The surface this nanobody covers on its target, a bacterial reactive intermediate/imine deaminase, is made of two helices and the loops around them. Charged side chains sit there beside small residues, a tyrosine and exposed stretches of backbone. All the structures and binding outcomes in this ranked series of variants come from computation, and none has been measured.

Target sequence: MTGDRCTHTLITGEHFPKPAGPYSPGVSFERLVFVSGQGAVDPAAGKISSADTEMQTEQVLKNVQAILEASGSGLDYVLRCGVYLTDISEFRKMNAGYERMFGRHRPARTTVQVAALPGPEMKVEIDVIAYVP

Starting nanobody: QVQLQESGGGLVQPGGSLRLSCAASGFNFQFRGMNWVRQAPGEGREWVSSINYDGTTTYYADSVKGRFTIARDNVKNTLYLLMDSLKSDDTAVYYCARGPPRSRRNLDGYHSWGQGTQVTVSS

Folding the sequences together gives this model.
Amino acid sequence: MTGDRCTHTLITGEHFPKPAGPYSPGVSFERLVFVSGQGAVDPAAGKISSADTEMQTEQVLKNVQAILEASGSGLDYVLRCGVYLTDISEFRKMNAGYERMFGRHRPARTTVQVAALPGPEMKVEIDVIAYVP
Amino acid sequence: QVQLQESGGGLVQPGGSLRLSCAASGFNFQFRGMNWVRQAPGEGREWVSSINYDGTTTYYADSVKGRFTIARDNVKNTLYLLMDSLKSDDTAVYYCARGPPRSRRNLDGYHSWGQGTQVTVSS
């Protein structure tokens, strides 16, 4: 009855932003980890502190890293990213913050401009799929 | 290239203290979880302690809780292990390693290791 391990785990913790709606910061299933799209909210301040796309990208990926670490993963184990920009002309700024955080790791990636993100100060949002090594 | 260099080991009496250091270069240390692992003579590697990327969450094996403290300095790119109340059972080569800050699958996820520093606890 209870021996079936096909259940998922909701990722919780204190070192990343609380969800802004009816979703989890992340969900793990088996060795896979799905991280909800993150904005550049500083978890200590509870708000986005920079208008710069490079700095926002860095903070987004710090939030992703914290969620991944709570599940036994990390940025080194990311398989895929979705990157959503409000202004595609800032692609190179996003890449600068992105590369600083990922280093030499190269996940599969989609990068697109979107009509809007959920907060007026958001310049970038990133979701990821990772694995637990 | 990724480099991890441990130091600070040595010979110490039971009840003594040591501070291990691990100098890191070649990767973005300040954004990665780090770990201490040890290997006693004739035994497999044993996870000791982990710390998340900004140092706010730490983890310890039951055998070292209350005696060892993991810390990091992200300005100096250095990981530390402060070892107090050392016992003969703590004798081992101590390695720092880059990997998830939990020992979920023993050591399978650790992929960058130092050469180790010897700690010997004997009377």

The starting design is the current lead until a mutant outranks it. The first mutant is Asn28Ile+Gly109Ala. In the binder's CDR1 loop, Asn28 hydrogen-bonds to the backbone of target Arg100 and Met101, while in CDR3 the backbone of Gly109 bonds to target Tyr77. Judged against the current lead, the mutant's predicted hold is far looser. No reliable bound structure emerges, so the cause is uncertain. Isoleucine cannot make the side-chain bonds of asparagine, and alanine may restrict a backbone that needs glycine's freedom.

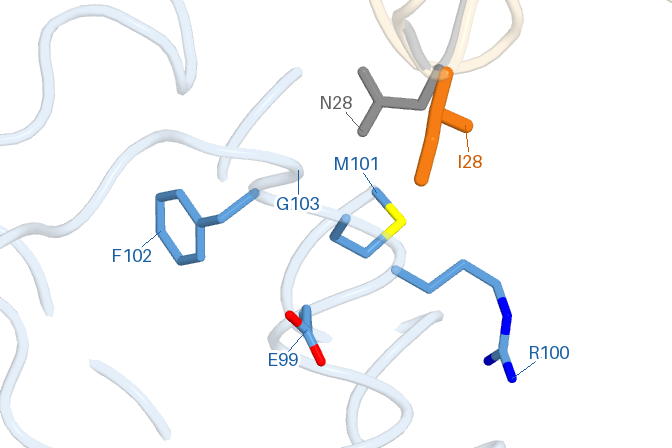
Asn28Ile, overlaid on the earlier design's pose, with the old side chain gray, the new one orange and target residues including Arg100 and Met101 blue. The close-ups each come from a single predicted structure, whose polar contacts are dashed; the text goes by what most predictions agree on, which may be fewer bonds.

Asn28Asp+Pro101Ala changes the same backbone-bonding asparagine, along with a CDR3 proline that rests on target Glu69. Relative to the current lead, it is predicted to bind about the same, and it is not kept. Asp28 lies against target Arg100 without the old hydrogen bonds, and Ala101 hardly reaches Glu69. Some packing elsewhere goes too, so the contacts do not explain the even result.

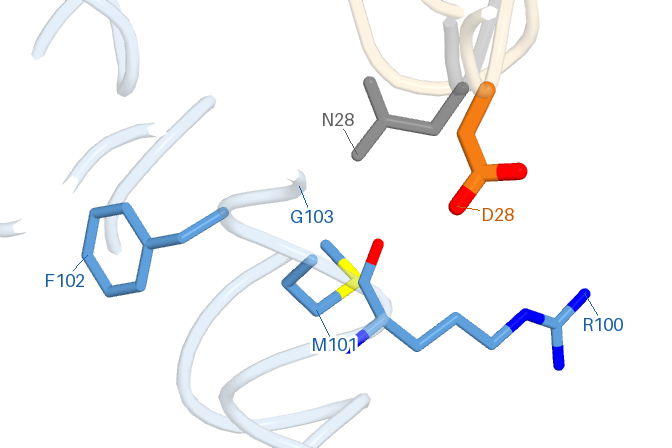
Asn28Asp beside target Arg100, Met101 and Phe102.

Tyr53Phe+Pro101Val alters a CDR2 tyrosine lying across the target's helical Lys62, Gln65 and Ala66, plus the proline on Glu69. Computed binding comes out stronger, and this mutant becomes the current lead. Phe53 sits against target Gln65, Ala66 and Glu69, and its backbone bonds to Glu69. Val101 keeps the Glu69 contact, and binder His111 gains a bond to target Asp76. Losing the hydroxyl may let the ring settle better, though this pair cannot separate the two changes.

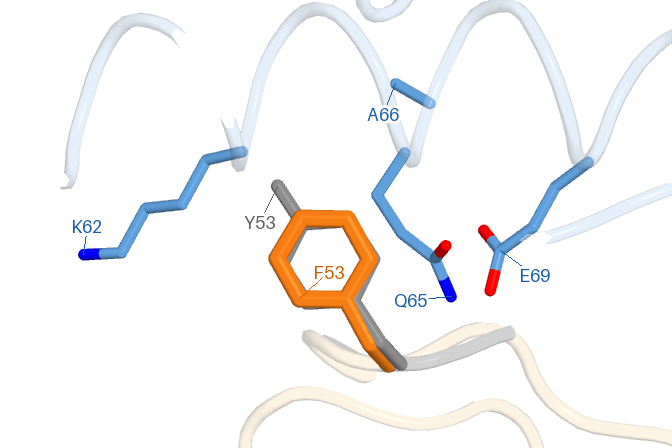
Tyr53Phe beside target Lys62, Gln65, Ala66 and Glu69.

Phe53Leu replaces the ring on target Gln65, Ala66 and Glu69 with a smaller, branched side chain. The prediction is a loss in affinity, so Phe53 stays. Leucine keeps the Gln65 and Glu69 contacts but misses Ala66, while binder Thr56 picks up a bond to target His15. A flat ring probably covers this helix more fully.

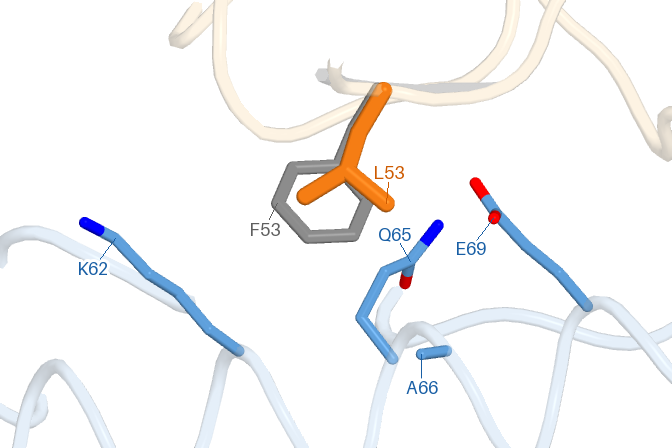
Phe53Leu with target Gln65, Ala66 and Glu69.

Gly33Met+His111Met changes a CDR1 glycine that only grazes target Gln65 and Glu69, and a CDR3 histidine that bonds to target Asp76 and leans on Tyr77. Its modelled grip is looser than the current lead's. Met33 reaches Glu69, and Met111 touches Asp76 and Tyr77. However, binder Phe53 loses its Ala66 contact and its bond to Glu69, and binder Val101 comes off Glu69. The added bulk may push these neighbors out of place.

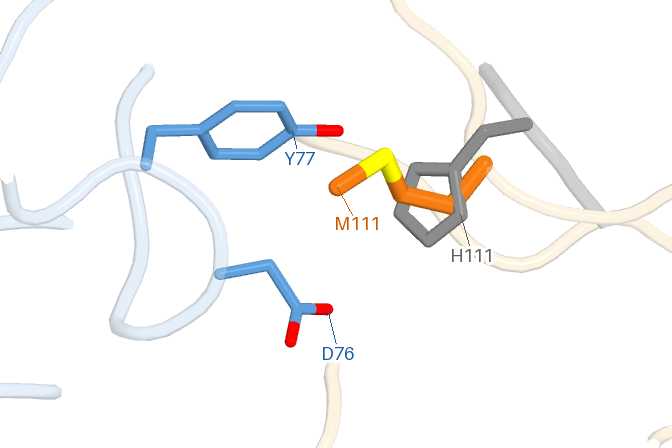
His111Met beside target Asp76 and Tyr77.

Phe53Asp+His111Asn puts small polar residues in place of the ring on the target helix and the histidine at target Asp76 and Tyr77. Relative to the current lead, it is expected to bind far worse. The complex cannot be modelled with confidence. One plausible cause is that aspartate removes hydrophobic cover while bringing a negative charge near target Glu69, but Asn111 may contribute.

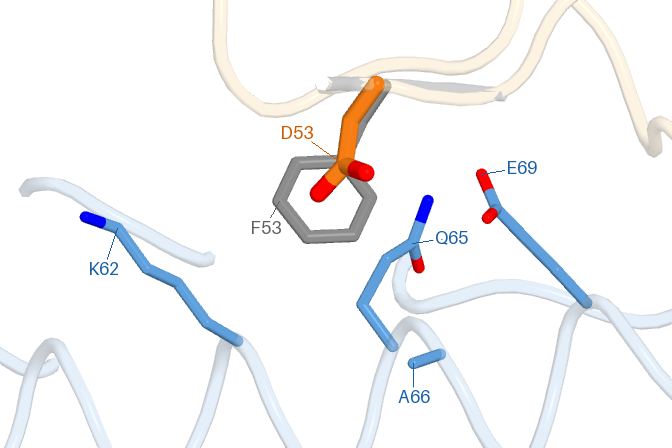
Phe53Asp, overlaid on the earlier design's pose, with target Lys62, Gln65, Ala66 and Glu69.

Asn52His+His111Val changes a CDR2 asparagine that scarcely meets target Glu69, and again the histidine at Asp76 and Tyr77. Predicted binding comes out stronger, and both changes join the current lead. His52 now packs against Glu69, Val111 stays on Tyr77 without the Asp76 bond, and binder Thr56 settles against target His15. The larger residue at 52 may fill space beside the glutamate, and compact valine may suit the tyrosine ring. Either could account for the gain.

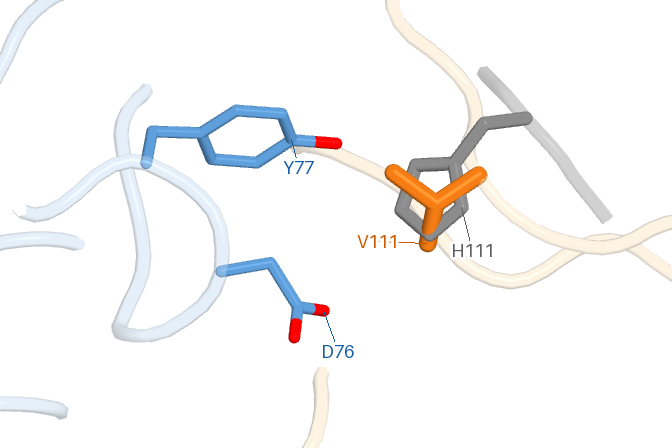
His111Val beside target Asp76 and Tyr77.

Phe53Tyr returns a hydroxyl to the ring covering target Gln65, Ala66 and Glu69. The computed result is a loss in affinity. Tyrosine holds on to Gln65 and Ala66 but gives up both the packing and the backbone bond at Glu69, and binder Arg102 loses a bond to target Ala70. This single change isolates a preference for phenylalanine, perhaps because accommodating the hydroxyl shifts the ring.

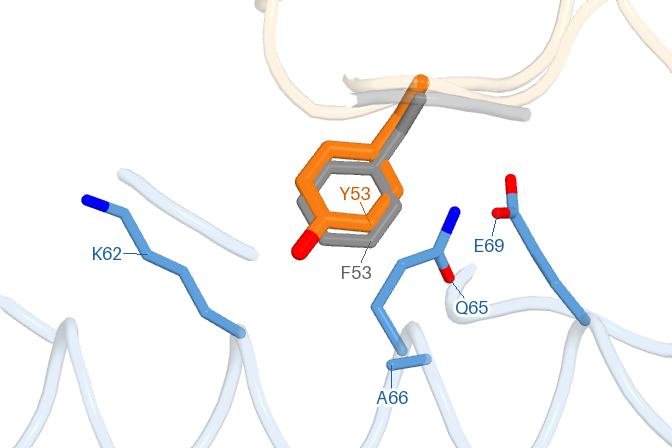
Phe53Tyr with target Gln65, Ala66 and Glu69.

Asp54Leu+Arg102Gln alters a CDR2 aspartate at the fringe of target His15, and a CDR3 arginine that rests on target Ala70 and bonds to its backbone. Against the current lead, the predicted hold is looser. Leu54 packs against His15, and binder Thr56 bonds to it. Gln102 keeps the Ala70 bond while moving onto target Gly72. These contacts offer no clear explanation, though losing a positive charge near target Glu69 might matter.

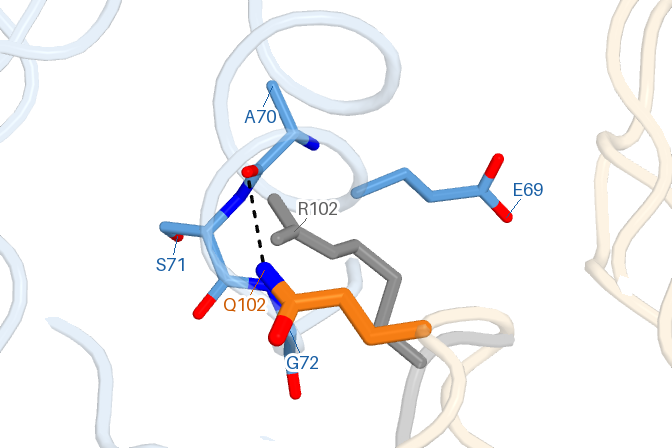
Arg102Gln beside target Glu69, Ala70, Ser71 and Gly72.

Phe53Met+Arg102Tyr exchanges the ring on the target helix for a flexible chain, and the arginine on target Ala70 for a ring. It is predicted to bind far worse than the current lead. Met53 touches target Lys62, Gln65 and Ala66 but leaves Glu69, and Tyr102 lies on target Gly72 with no Ala70 bond. At target His15, a bond from binder Asp54 replaces Thr56's packing. Losing the bonds to Glu69 and Ala70 together may loosen two loops at once.

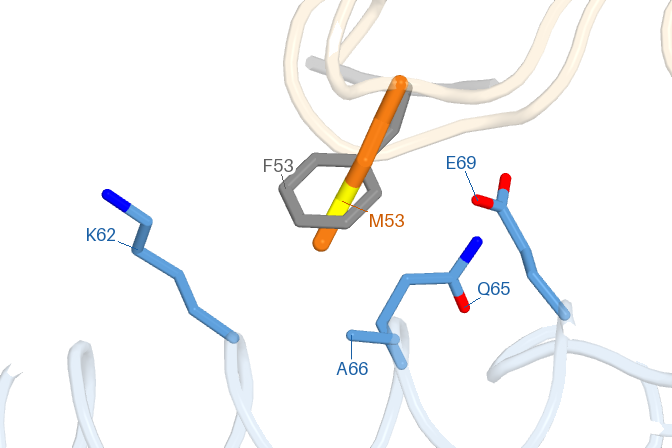
Phe53Met with target Lys62, Gln65, Ala66 and Glu69.

Thr56Asn+Pro100Ile changes the CDR2 threonine on target His15 and a CDR3 proline nestled against target Tyr77 and Pro133. Modelled binding comes out much weaker than for the current lead. Yet both new residues keep the old packing, Asn56 adds a bond to His15, and Ile100 adds contact with target Gly72 and a backbone bond to Tyr77. The contacts do not account for the drop. Proline's rigidity may be what is missing, although Asn56 could share the responsibility.

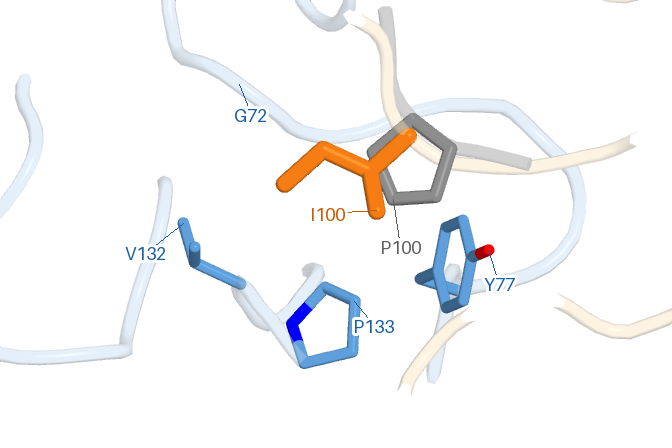
Pro100Ile beside target Gly72, Tyr77, Val132 and Pro133.

Arg105Tyr changes a CDR3 residue with no lasting contact to the target. The prediction is essentially no change in affinity, and the current lead keeps its arginine. Tyrosine finds no steady partner either, which probably explains why such different side chains fare alike.

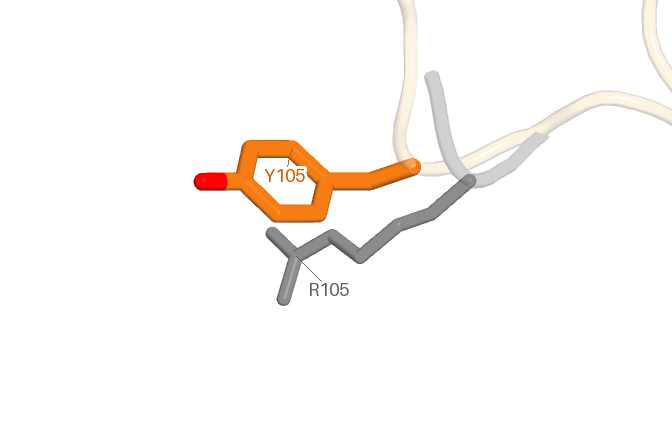
Arg105Tyr, with no target residue near enough to draw.

Val101Pro restores the starting residue at a CDR3 position where valine now only brushes target Glu69. The computed hold is firmer, making this mutant the current lead. Pro101 packs against target Glu69 and Gly72, and its binder neighbor Pro100 gains target Ser73. Consecutive prolines may hold the loop in a shape that fits the end of the helix. This also suggests that Phe53 drove the earlier gain from Tyr53Phe+Pro101Val, though the surrounding residues differed then.

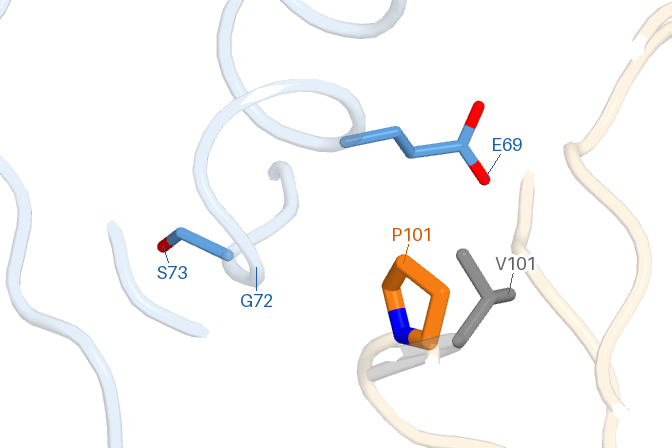
Val101Pro beside target Glu69, Gly72 and Ser73.

His52Glu+Arg98Leu replaces the histidine on target Glu69 and a CDR3 arginine that forms a salt bridge with target Asp76. Relative to the current lead, it is expected to bind far worse, and no trustworthy bound arrangement is found. Glu52 would put like charges side by side, and Leu98 cannot form the salt bridge, so either change could be responsible.

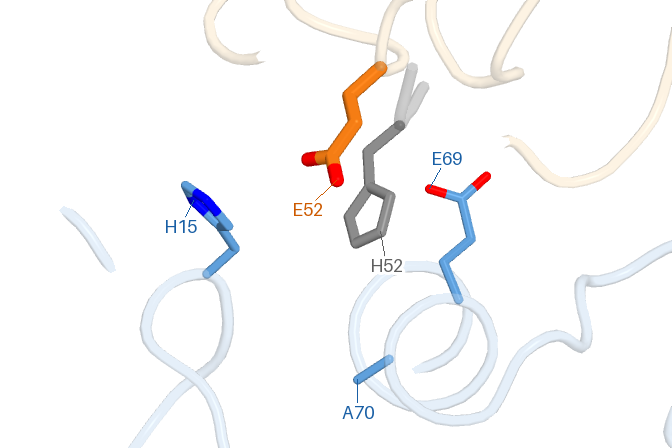
His52Glu, overlaid on the earlier design's pose, with target His15, Glu69 and Ala70.

Pro100Phe puts an aromatic side chain where the binder's proline meets target Ser73, Tyr77 and Pro133. Predicted binding comes out much weaker than for the current lead. Phe100 still touches Pro133 and bonds to Tyr77 through its backbone, but no longer packs against Ser73 or Tyr77. Together with the isoleucine mutant, this suggests that the site needs proline's compact, constrained shape more than hydrophobic bulk.

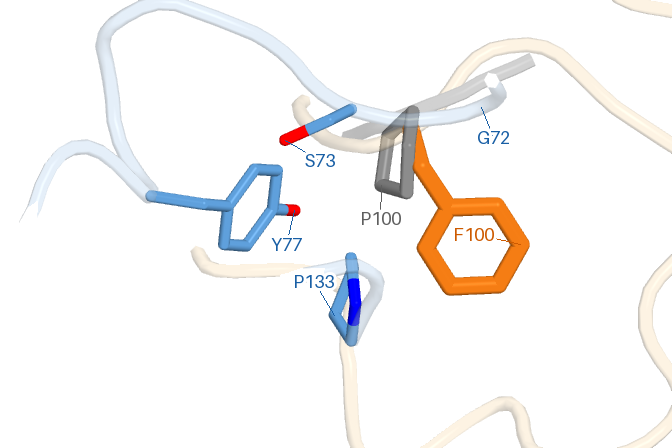
Pro100Phe beside target Gly72, Ser73, Tyr77 and Pro133.

The best design of the series is therefore the start with Asn52His+Tyr53Phe+His111Val, with position 101 back at proline. Its predicted binding is far better than the starting nanobody's, and its interface is modelled with confidence.

Final nanobody: QVQLQESGGGLVQPGGSLRLSCAASGFNFQFRGMNWVRQAPGEGREWVSSIHFDGTTTYYADSVKGRFTIARDNVKNTLYLLMDSLKSDDTAVYYCARGPPRSRRNLDGYVSWGQGTQVTVSS

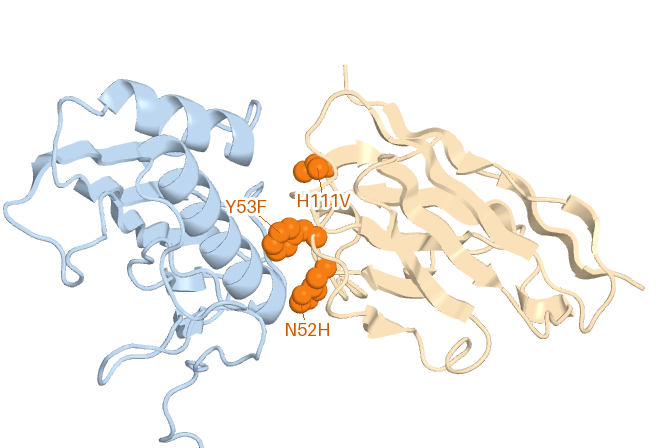
The whole final complex, with the target pale blue, the binder pale orange and the side chains that differ from the start as orange spheres.

On the target helix running through Lys62 and Glu69, the predictions favor a plain aromatic ring at binder position 53, where phenylalanine outranks both leucine and tyrosine. They also favor prolines at binder positions 100 and 101, fitted against the helix end and the loop beyond it. Histidine at 52, on target Glu69, and valine at 111, on target Asp76 and Tyr77, are supported as a pair.

Around these, the modelled interface pairs binder Arg32 and Arg98 with target Asp76, and rests binder Phe31 on target Lys62 and Met101. The backbones of binder Gly33 and Gly109 bond to target Glu69 and Tyr77, respectively. None of these binder residues is tested alone, so keeping them is a cautious default. Binder position 105 looks more tolerant.

The predictions argue against a bulky side chain at binder position 100. Less directly, since the evidence comes from paired changes, they also disfavor acidic residues at 52 or 53, enlarging either glycine, and removing Arg98 or Arg102 from the binder. Several mutants add contacts and still rank lower, so a new contact is best judged by whether it preserves the fit already there.